# Tuning a minibinder against the copper-sensing transcriptional repressor CsoR

Target, CsoR: MNDEKKKAVQLLKTARGQIEGIIKMIEDERYCIDISNQLMAVTALIKKSNKHILEQHLHGCVKAAFENEADKEKKLEELNKVIAKLMGN

Starting binder: PPRARSRRRRSAFTLAIQQAFVDELLDADDDEEGLRIFRAYYRYAKSKGVDEAVESLERIARAQFEDNPEAFERVLREAQ

Structure prediction before any mutation:
């Protein structure tokens, strides 16, 4: 497993543990804004994990474009799709 | 009310320290370095008396080091 995938897994493991904590906060009837802030923190972890996944794919697309001139346009189109996802579309 | 402001300060501290801890763990080279980082953050949160932050840091570390539970539990005992 490469470094980007390892980072994505690390972030997802953290998110899983934090979700368990949020469930307990709700069960304990904690203040709703505190719960919401923790939910937003988990959302940021998941987005960061997705960013690492897309960066791994981007590196693969760039390498493939350098290896085969004939496939260059297809790989650049895939690159545009990855960039669009990274910008939050 | 003053109690709401104190609770909000503790909640903000917890959010900030857990985010900083996650960021440092992401850059750690191996479990040994990650556990040293955990120990430092855990002791710091305990010194501030913010139980919510201590619990959050422990949850994050337990998840991160689930494949090395003996090392995690040893460090947790030492840091308490």
């Amino acid at each position: 497993m490469n470094d980007e995938k390892k980072k994505a897994v690390q972030l997802l493991k953290t998110a899983r543990g934090q979700i368990e904590g949020i469930i307990k906060m709700i069960e304990d009837e904690r203040y709703c804004i505190d719960i919401s802030n923790q939910l937003m923190a988990v959302t940021a972890l998941i987005k960061k994990s997705n960013k690492h996944i897309l960066e791994q794919h981007l590196h693969g697309c760039v390498k493939a474009a350098f290896e085969n001139e004939a496939d260059k346009e297809k790989k650049l189109e895939e690159l545009n799709k990855v960039i669009a996802k990274l910008m939050g579309n | 009310p003053p109690r709401a402001r104190s609770r909000r300060r503790r909640s903000a501290f917890t959010l900030a320290i857990q985010q900083a801890f996650v960021d440092e763990l992401l850059d750690a080279d191996d479990d040994e370095e990650g556990l040293r980082i955990f120990r430092a953050y855990y002791r710091y949160a305990k010194s501030k008396g913010v139980d919510e932050a201590v619990e959050s840091l422990e949850r994050i570390a337990r998840a991160q080091f689930e494949d090395n539970p003996e090392a995690f539990e040893r460090v947790l005992r030492e840091a308490q």

All structures and binding outcomes here come from computational prediction, and none is measured.

## Step 1: Arg8→Tyr, Leu15→His and Val22→Ile

Problem: In the binder's first helix, Arg8 grazes target Tyr31, Leu15 brushes target Asn37, Gln38 and Ala41, and Val22 rests against target Thr14. What do these three mutations do to the predicted strength of the complex?

Solution: They weaken it. The variant has no reliable placement on the target. A polar ring at 15 or extra bulk at 22 may fit poorly, but no single mutation can be blamed.

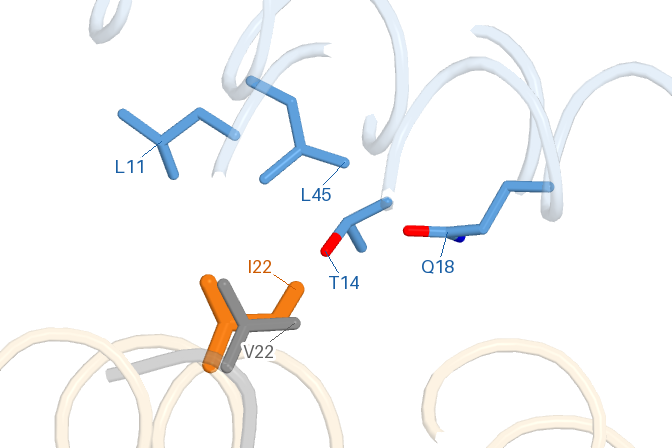
Val22→Ile beside target Leu11, Thr14, Gln18 and Leu45, with the old side chain gray, the new one orange and target residues blue. Throughout, dashed lines are the polar contacts of just the one model drawn; a bond that most other predictions lack is treated as absent in the text.

## Step 2: Glu66→Ser

Problem: Glu66, in a binder loop, forms salt bridges with target Lys13 and Arg16. Does serine here help or harm predicted binding?

Solution: It harms it, leaving the binder's position uncertain. Short, neutral serine cannot form salt bridges, which suggests that this basic patch favors an acidic partner.

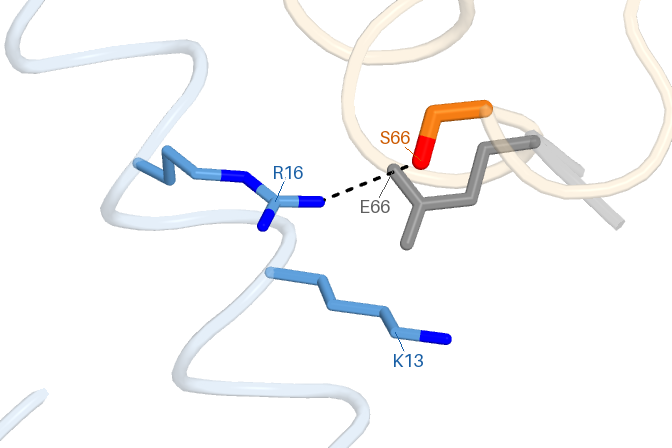
Glu66→Ser with target Lys13 and Arg16.

## Step 3: Val22→Ala, Ile60→Asp and Gln64→Glu

Problem: Binder Val22 touches target Thr14. On the binder's third helix, Ile60 lies against target Thr14 and Gln18, and Gln64 against target Gln10. Does this trio cost anything in predicted binding?

Solution: Yes, binding is lost, and no dependable arrangement emerges. Removing nonpolar cover from target Thr14 while adding charge nearby is a plausible cause, though the three effects cannot be separated.

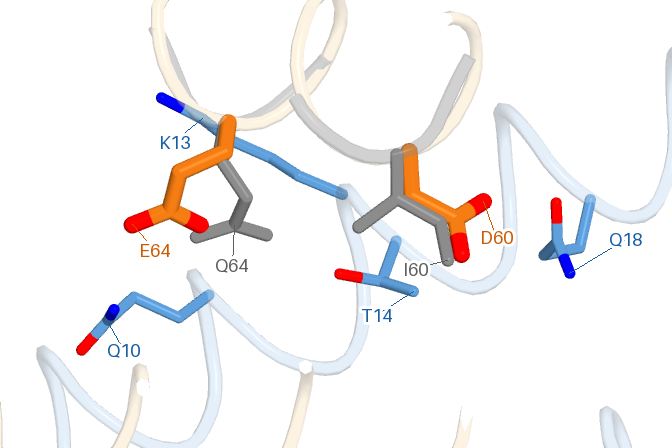
Gln64→Glu and Ile60→Asp, superimposed on the earlier design's pose, with target Gln10, Lys13, Thr14 and Gln18.

## Step 4: Arg59→Ser

Problem: Arg59, on the binder's third helix, lies over target Gly21. Is it true that serine would leave predicted binding unaffected?

Solution: Yes, essentially, although the variant's placement is too uncertain to trust its contacts. Arginine may contribute little here. The starting binder remains the best design so far.

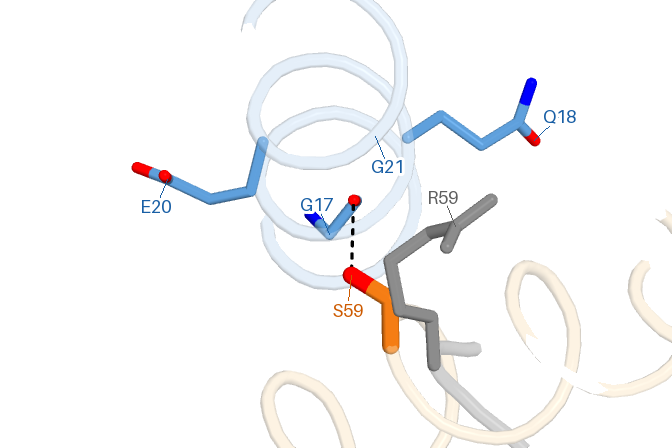
Arg59→Ser with target Gly17, Gln18, Glu20 and Gly21.

## Step 5: Asp67→Glu

Problem: Binder loop residue Asp67 makes a salt bridge with target Lys13. What does glutamate do to the modelled strength of the complex?

Solution: Nothing notable. Glu67 makes the same salt bridge, so the loop seems to tolerate either length of acid. Asp67 stays.

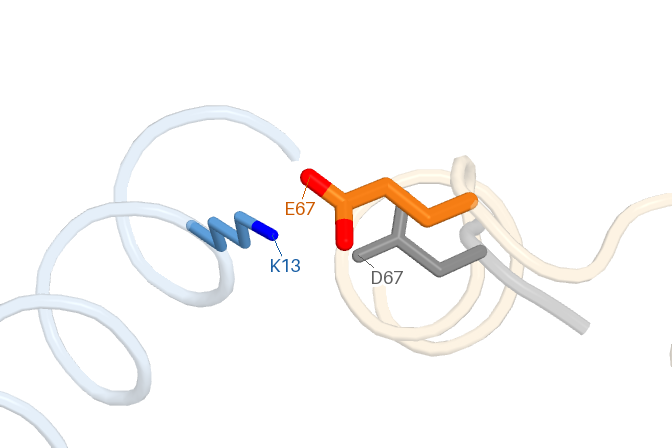
Asp67→Glu with target Lys13.

## Step 6: Gln64→Val

Problem: Binder Gln64 leans on target Gln10. Is valine expected to help or harm binding?

Solution: It harms it, and the prediction settles on no convincing complex. Valine is shorter, has no hydrogen-bonding side chain and is less comfortable in a helix, any of which could matter beside this polar surface.

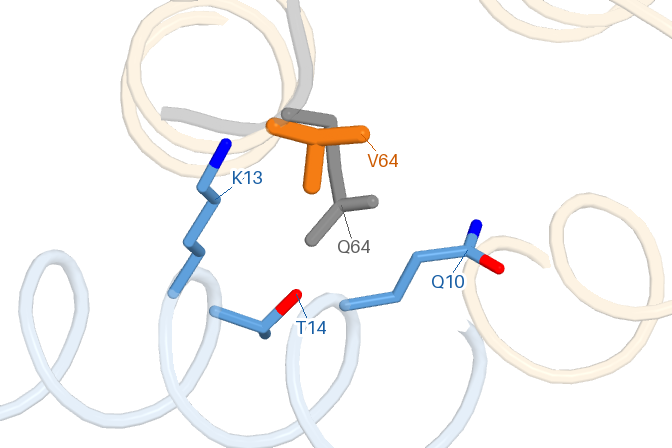
Gln64→Val, superimposed on the earlier design's pose, with target Gln10, Lys13 and Thr14.

## Step 7: Arg59→Lys

Problem: Binder Arg59 covers target Gly21, and lysine carries the same charge. Does the swap cost any predicted binding?

Solution: Yes, binding is lost, and the binder cannot be placed with confidence. Positive charge alone seems insufficient here. The contacts do not explain why lysine fares worse when serine roughly holds level.

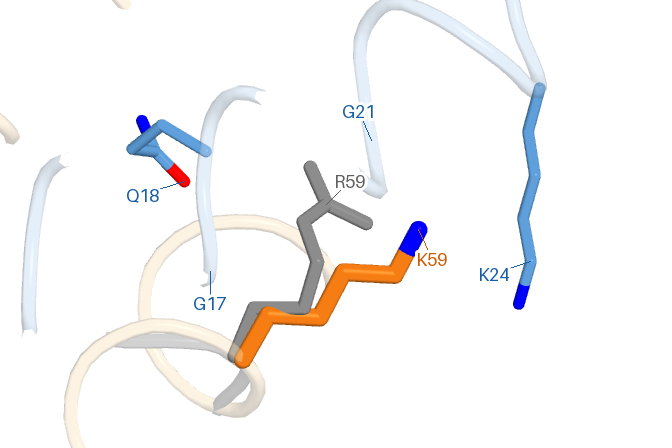
Arg59→Lys, superimposed on the earlier design's pose, with target Gly17, Gln18, Gly21 and Lys24.

## Step 8: Ser11→Val

Problem: Ser11, on the binder's first helix, hydrogen-bonds to target Asp34. Would valine leave predicted binding unaffected?

Solution: No, binding would drop, with no trustworthy fit to inspect. Valine has no hydroxyl to offer the carboxylate, so losing that hydrogen bond is the likely reason.

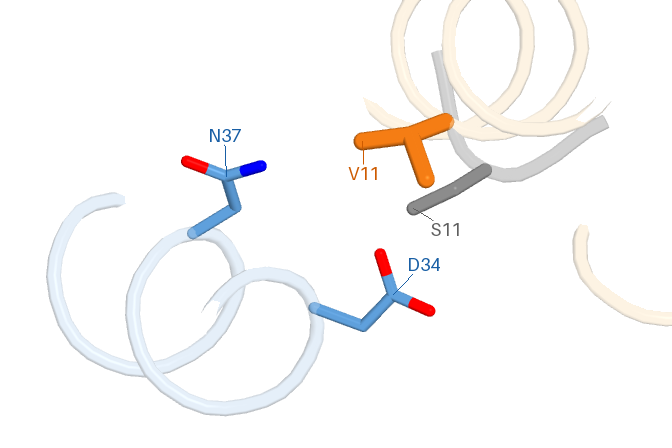
Ser11→Val with target Asp34 and Asn37.

## Step 9: Leu15→Ala

Problem: Binder Leu15 makes only glancing contact with target Asn37, Gln38 and Ala41. What does alanine do to the predicted strength of the complex?

Solution: It weakens it, and the binding geometry becomes doubtful. Leucine may fill more useful space than its light contacts suggest, or it may support the binder's own fold.

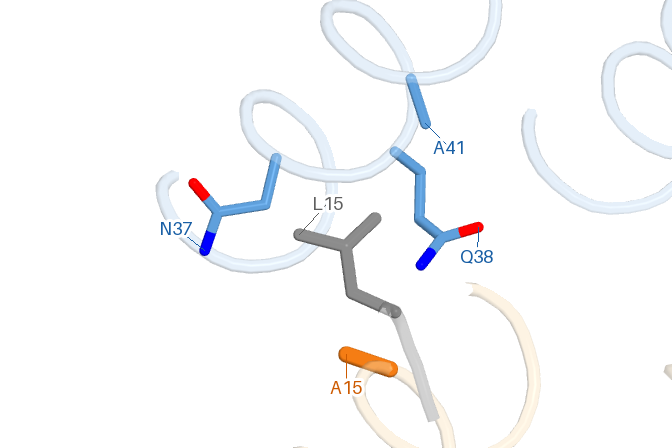
Leu15→Ala with target Asn37, Gln38 and Ala41.

## Step 10: Arg9→Ala, Leu26→Ala and Val50→Gly

Problem: Binder Leu26, on the first helix, nestles against target Lys7, Gln10 and Leu11. Binder Arg9, on that helix, and Val50, in a loop, have no consistent target partner. Do these mutations help or harm predicted binding?

Solution: They harm it, and no clear binding mode remains. Lost packing at 26 is a natural suspect, but the other mutations could unsettle the binder itself, so the cause stays open.

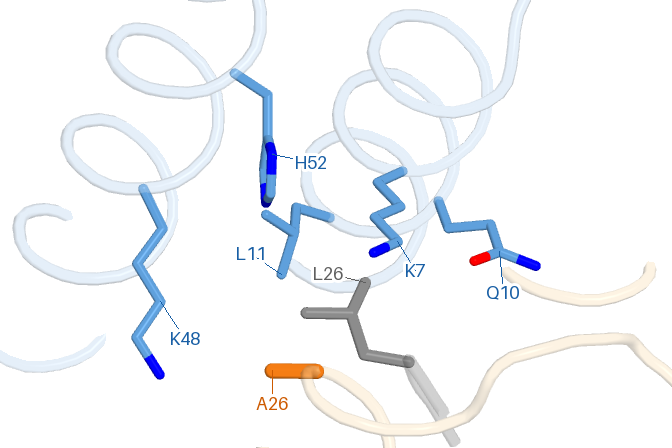
Leu26→Ala with target Lys7, Gln10, Leu11, Lys48 and His52.

## Step 11: Ile60→Thr

Problem: Binder Ile60 presses against target Thr14 and Gln18. Does threonine cost anything in modelled binding?

Solution: Yes, binding is lost, and the binder's placement is unreliable. Threonine keeps the branched shape but is smaller and more polar. As with the aspartate variant in step 3, the result is consistent with a need for nonpolar bulk here.

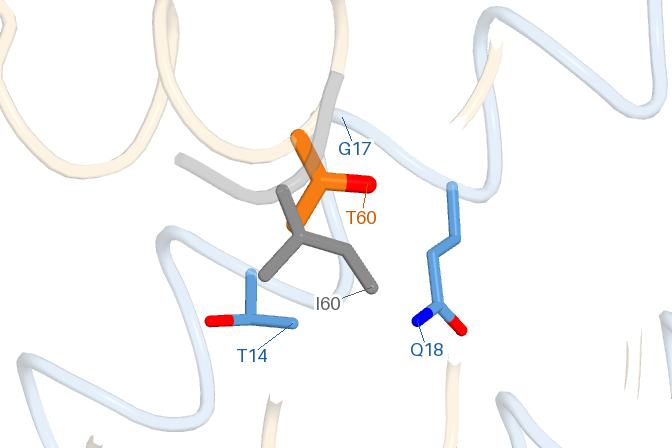
Ile60→Thr with target Thr14, Gly17 and Gln18.

## Step 12: Ser56→Met

Problem: Ser56, on the binder's third helix, makes no lasting contact with the target. Is it true that methionine would leave predicted binding unaffected?

Solution: No, binding would rise. Met56 reaches target Gln18, Gly21 and Gln38. Glycine has no side chain, so this long, flexible residue probably fills space that serine leaves empty. The variant becomes the best design so far.

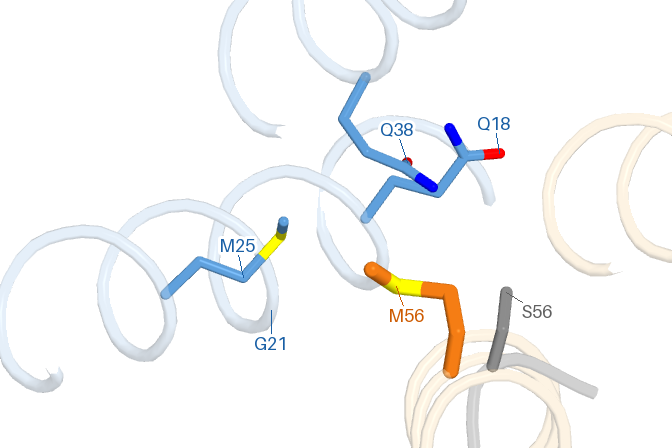
Ser56→Met with target Gln18, Gly21, Met25 and Gln38.

## Step 13: Arg59→Tyr

Problem: With Met56 in place, binder Arg59 lies against target Glu20 and Gly21. What does tyrosine do to the predicted strength of the complex?

Solution: It strengthens it greatly. Tyr59 keeps both contacts and adds target Lys24. Its flat ring probably covers the helix surface exposed at target Gly21 in a way that arginine, lysine and serine cannot, although the last two were tried without Met56. Tyr59 is carried forward.

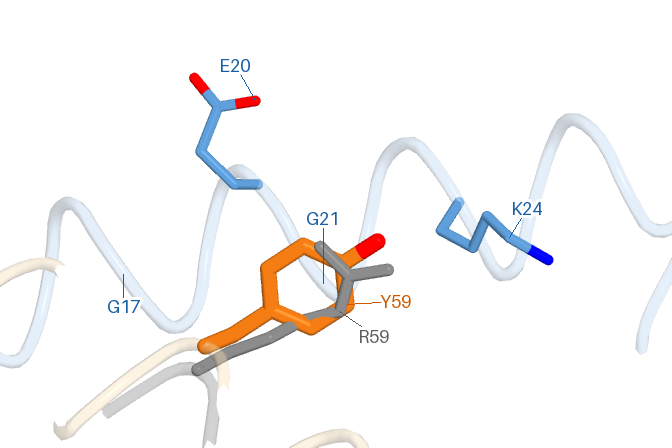
Arg59→Tyr with target Gly17, Glu20, Gly21 and Lys24.

## Step 14: Glu52→Ile

Problem: Glu52, on the binder's third helix, forms a salt bridge with target Arg30. Does isoleucine help or harm predicted binding?

Solution: Neither, really. Ile52 sits against target Met25 and Arg30, apparently trading the salt bridge for packing of similar value. The best design so far keeps Glu52.

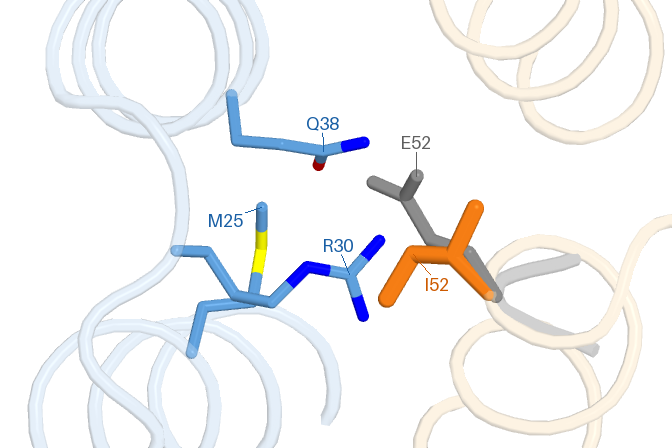
Glu52→Ile with target Met25, Arg30 and Gln38.

## Step 15: Leu25→His, Glu52→Ile and Ala63→Ser

Problem: Leu25, on the binder's first helix, hydrogen-bonds through its backbone to target Gln10. On the third helix, Glu52 pairs with target Arg30, and Ala63 skims target Lys13, Arg16 and Gly17. Do these mutations cost any predicted binding?

Solution: No, the design gains binding, and all three are carried forward. His25 keeps the backbone bond and adds a side-chain hydrogen bond and packing with target Gln10. Ser63 hydrogen-bonds to the backbone of target Lys13 and, through both side chain and backbone, to target Arg16. Ile52 again meets target Met25 and Arg30, while binder Glu55 now sits near the like-charged target Asp28.

Since Ile52 alone changes little, the new polar contacts probably account for the gain, but neither His25 nor Ser63 is tested alone.

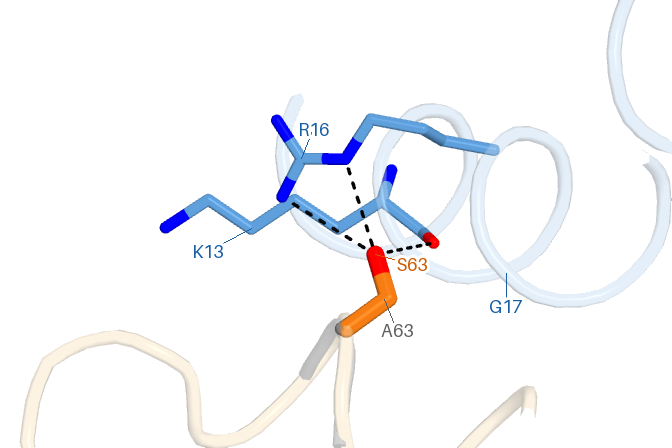
Ala63→Ser with target Lys13, Arg16 and Gly17.

## Step 16: Ser11→Lys

Problem: Binder Ser11 still hydrogen-bonds to target Asp34. Would lysine leave predicted binding unaffected?

Solution: No, binding would drop. Lys11 rests on target Asn37 instead of pairing with Asp34. Binder Leu15 loses its packing with target Asn37 and Gln38, and binder Ile52 loses target Arg30, which now forms a salt bridge with binder Glu55. Together with the valine result, this suggests that position 11 suits a small hydrogen-bond donor.

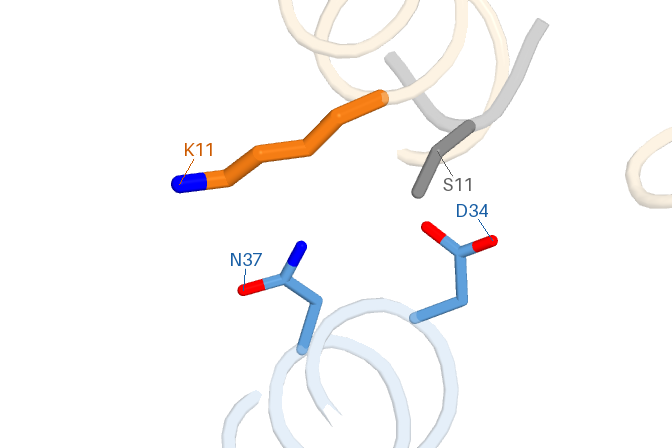
Ser11→Lys with target Asp34 and Asn37.

## Step 17: Arg7→His, His25→Leu and Glu66→Val

Problem: Arg7, on the binder's first helix, lies against target Tyr31 and Asp34. Binder His25 touches and hydrogen-bonds to target Gln10, and binder Glu66 pairs with target Lys13 and Arg16. What do these mutations do to the predicted strength of the complex?

Solution: They weaken it. His7 keeps its neighbors and gains a hydrogen bond to target Asp34, but Leu25 retains only the backbone bond, and Val66 merely brushes target Arg16. Binder Asp51 and Glu55 gain salt bridges with target Arg30, and binder Ser63 bonds to the backbone of target Gly17. The losses at 25 and 66 probably outweigh these gains, in line with step 2, though their shares are unknown.

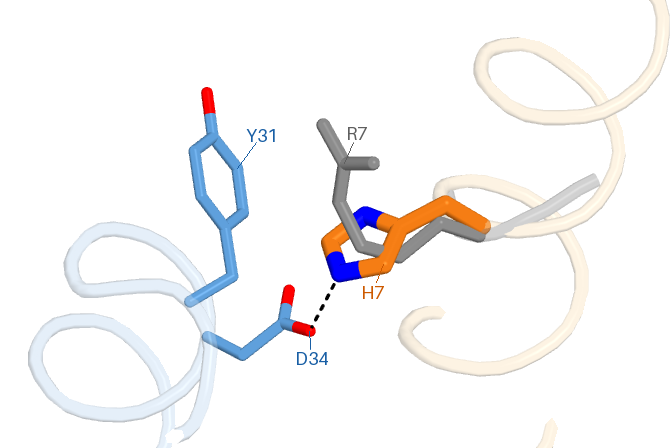
Arg7→His with target Tyr31 and Asp34.

## The best design overall

The design from step 15 carries Leu25→His, Glu52→Ile, Ser56→Met, Arg59→Tyr and Ala63→Ser. It is predicted to bind far better than the starting binder, and its interface is modelled with confidence.

Final binder: PPRARSRRRRSAFTLAIQQAFVDEHLDADDDEEGLRIFRAYYRYAKSKGVDIAVEMLEYIARSQFEDNPEAFERVLREAQ

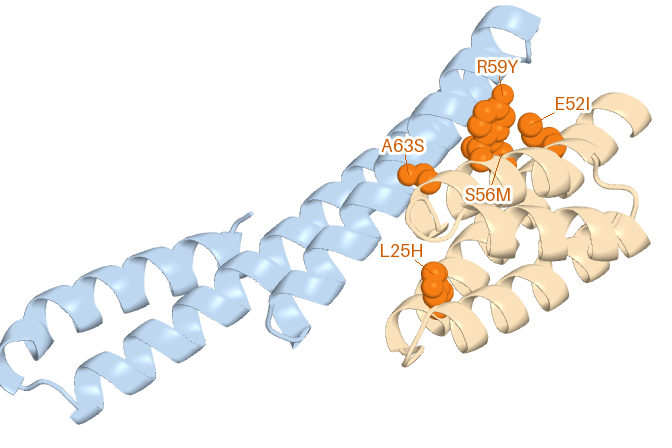
The whole final complex, with the target pale blue, the binder pale orange and side chains that differ from the start as orange spheres.

## What CsoR wants from a binder

On the binder's third helix, the predictions favor broad packing along the target helix from Thr14 to Lys24: a long nonpolar residue at 56, an aromatic ring at 59 and isoleucine at 60. They also favor glutamine over valine at 64, which hydrogen-bonds to target Thr14 in the final design. Position 52 accepts glutamate or isoleucine. In the following loop, acids at 66 and 67 complement target Lys13 and Arg16.

On the first helix, the predictions favor a small donor at 11 for target Asp34 and leucine at 15. The binder's Val22 and Leu26 provide further packing, while its Gln18 and Asp23 pair with target Gln38 and Lys48, though none of these four is tested alone. Hydrogen-bonding side chains at 25 and 63 are favored as part of a combination.

The predictions argue against neutralizing position 66, shrinking 15, making 60 polar, placing lysine at 59, or replacing Ser11 with a greasy or long side chain.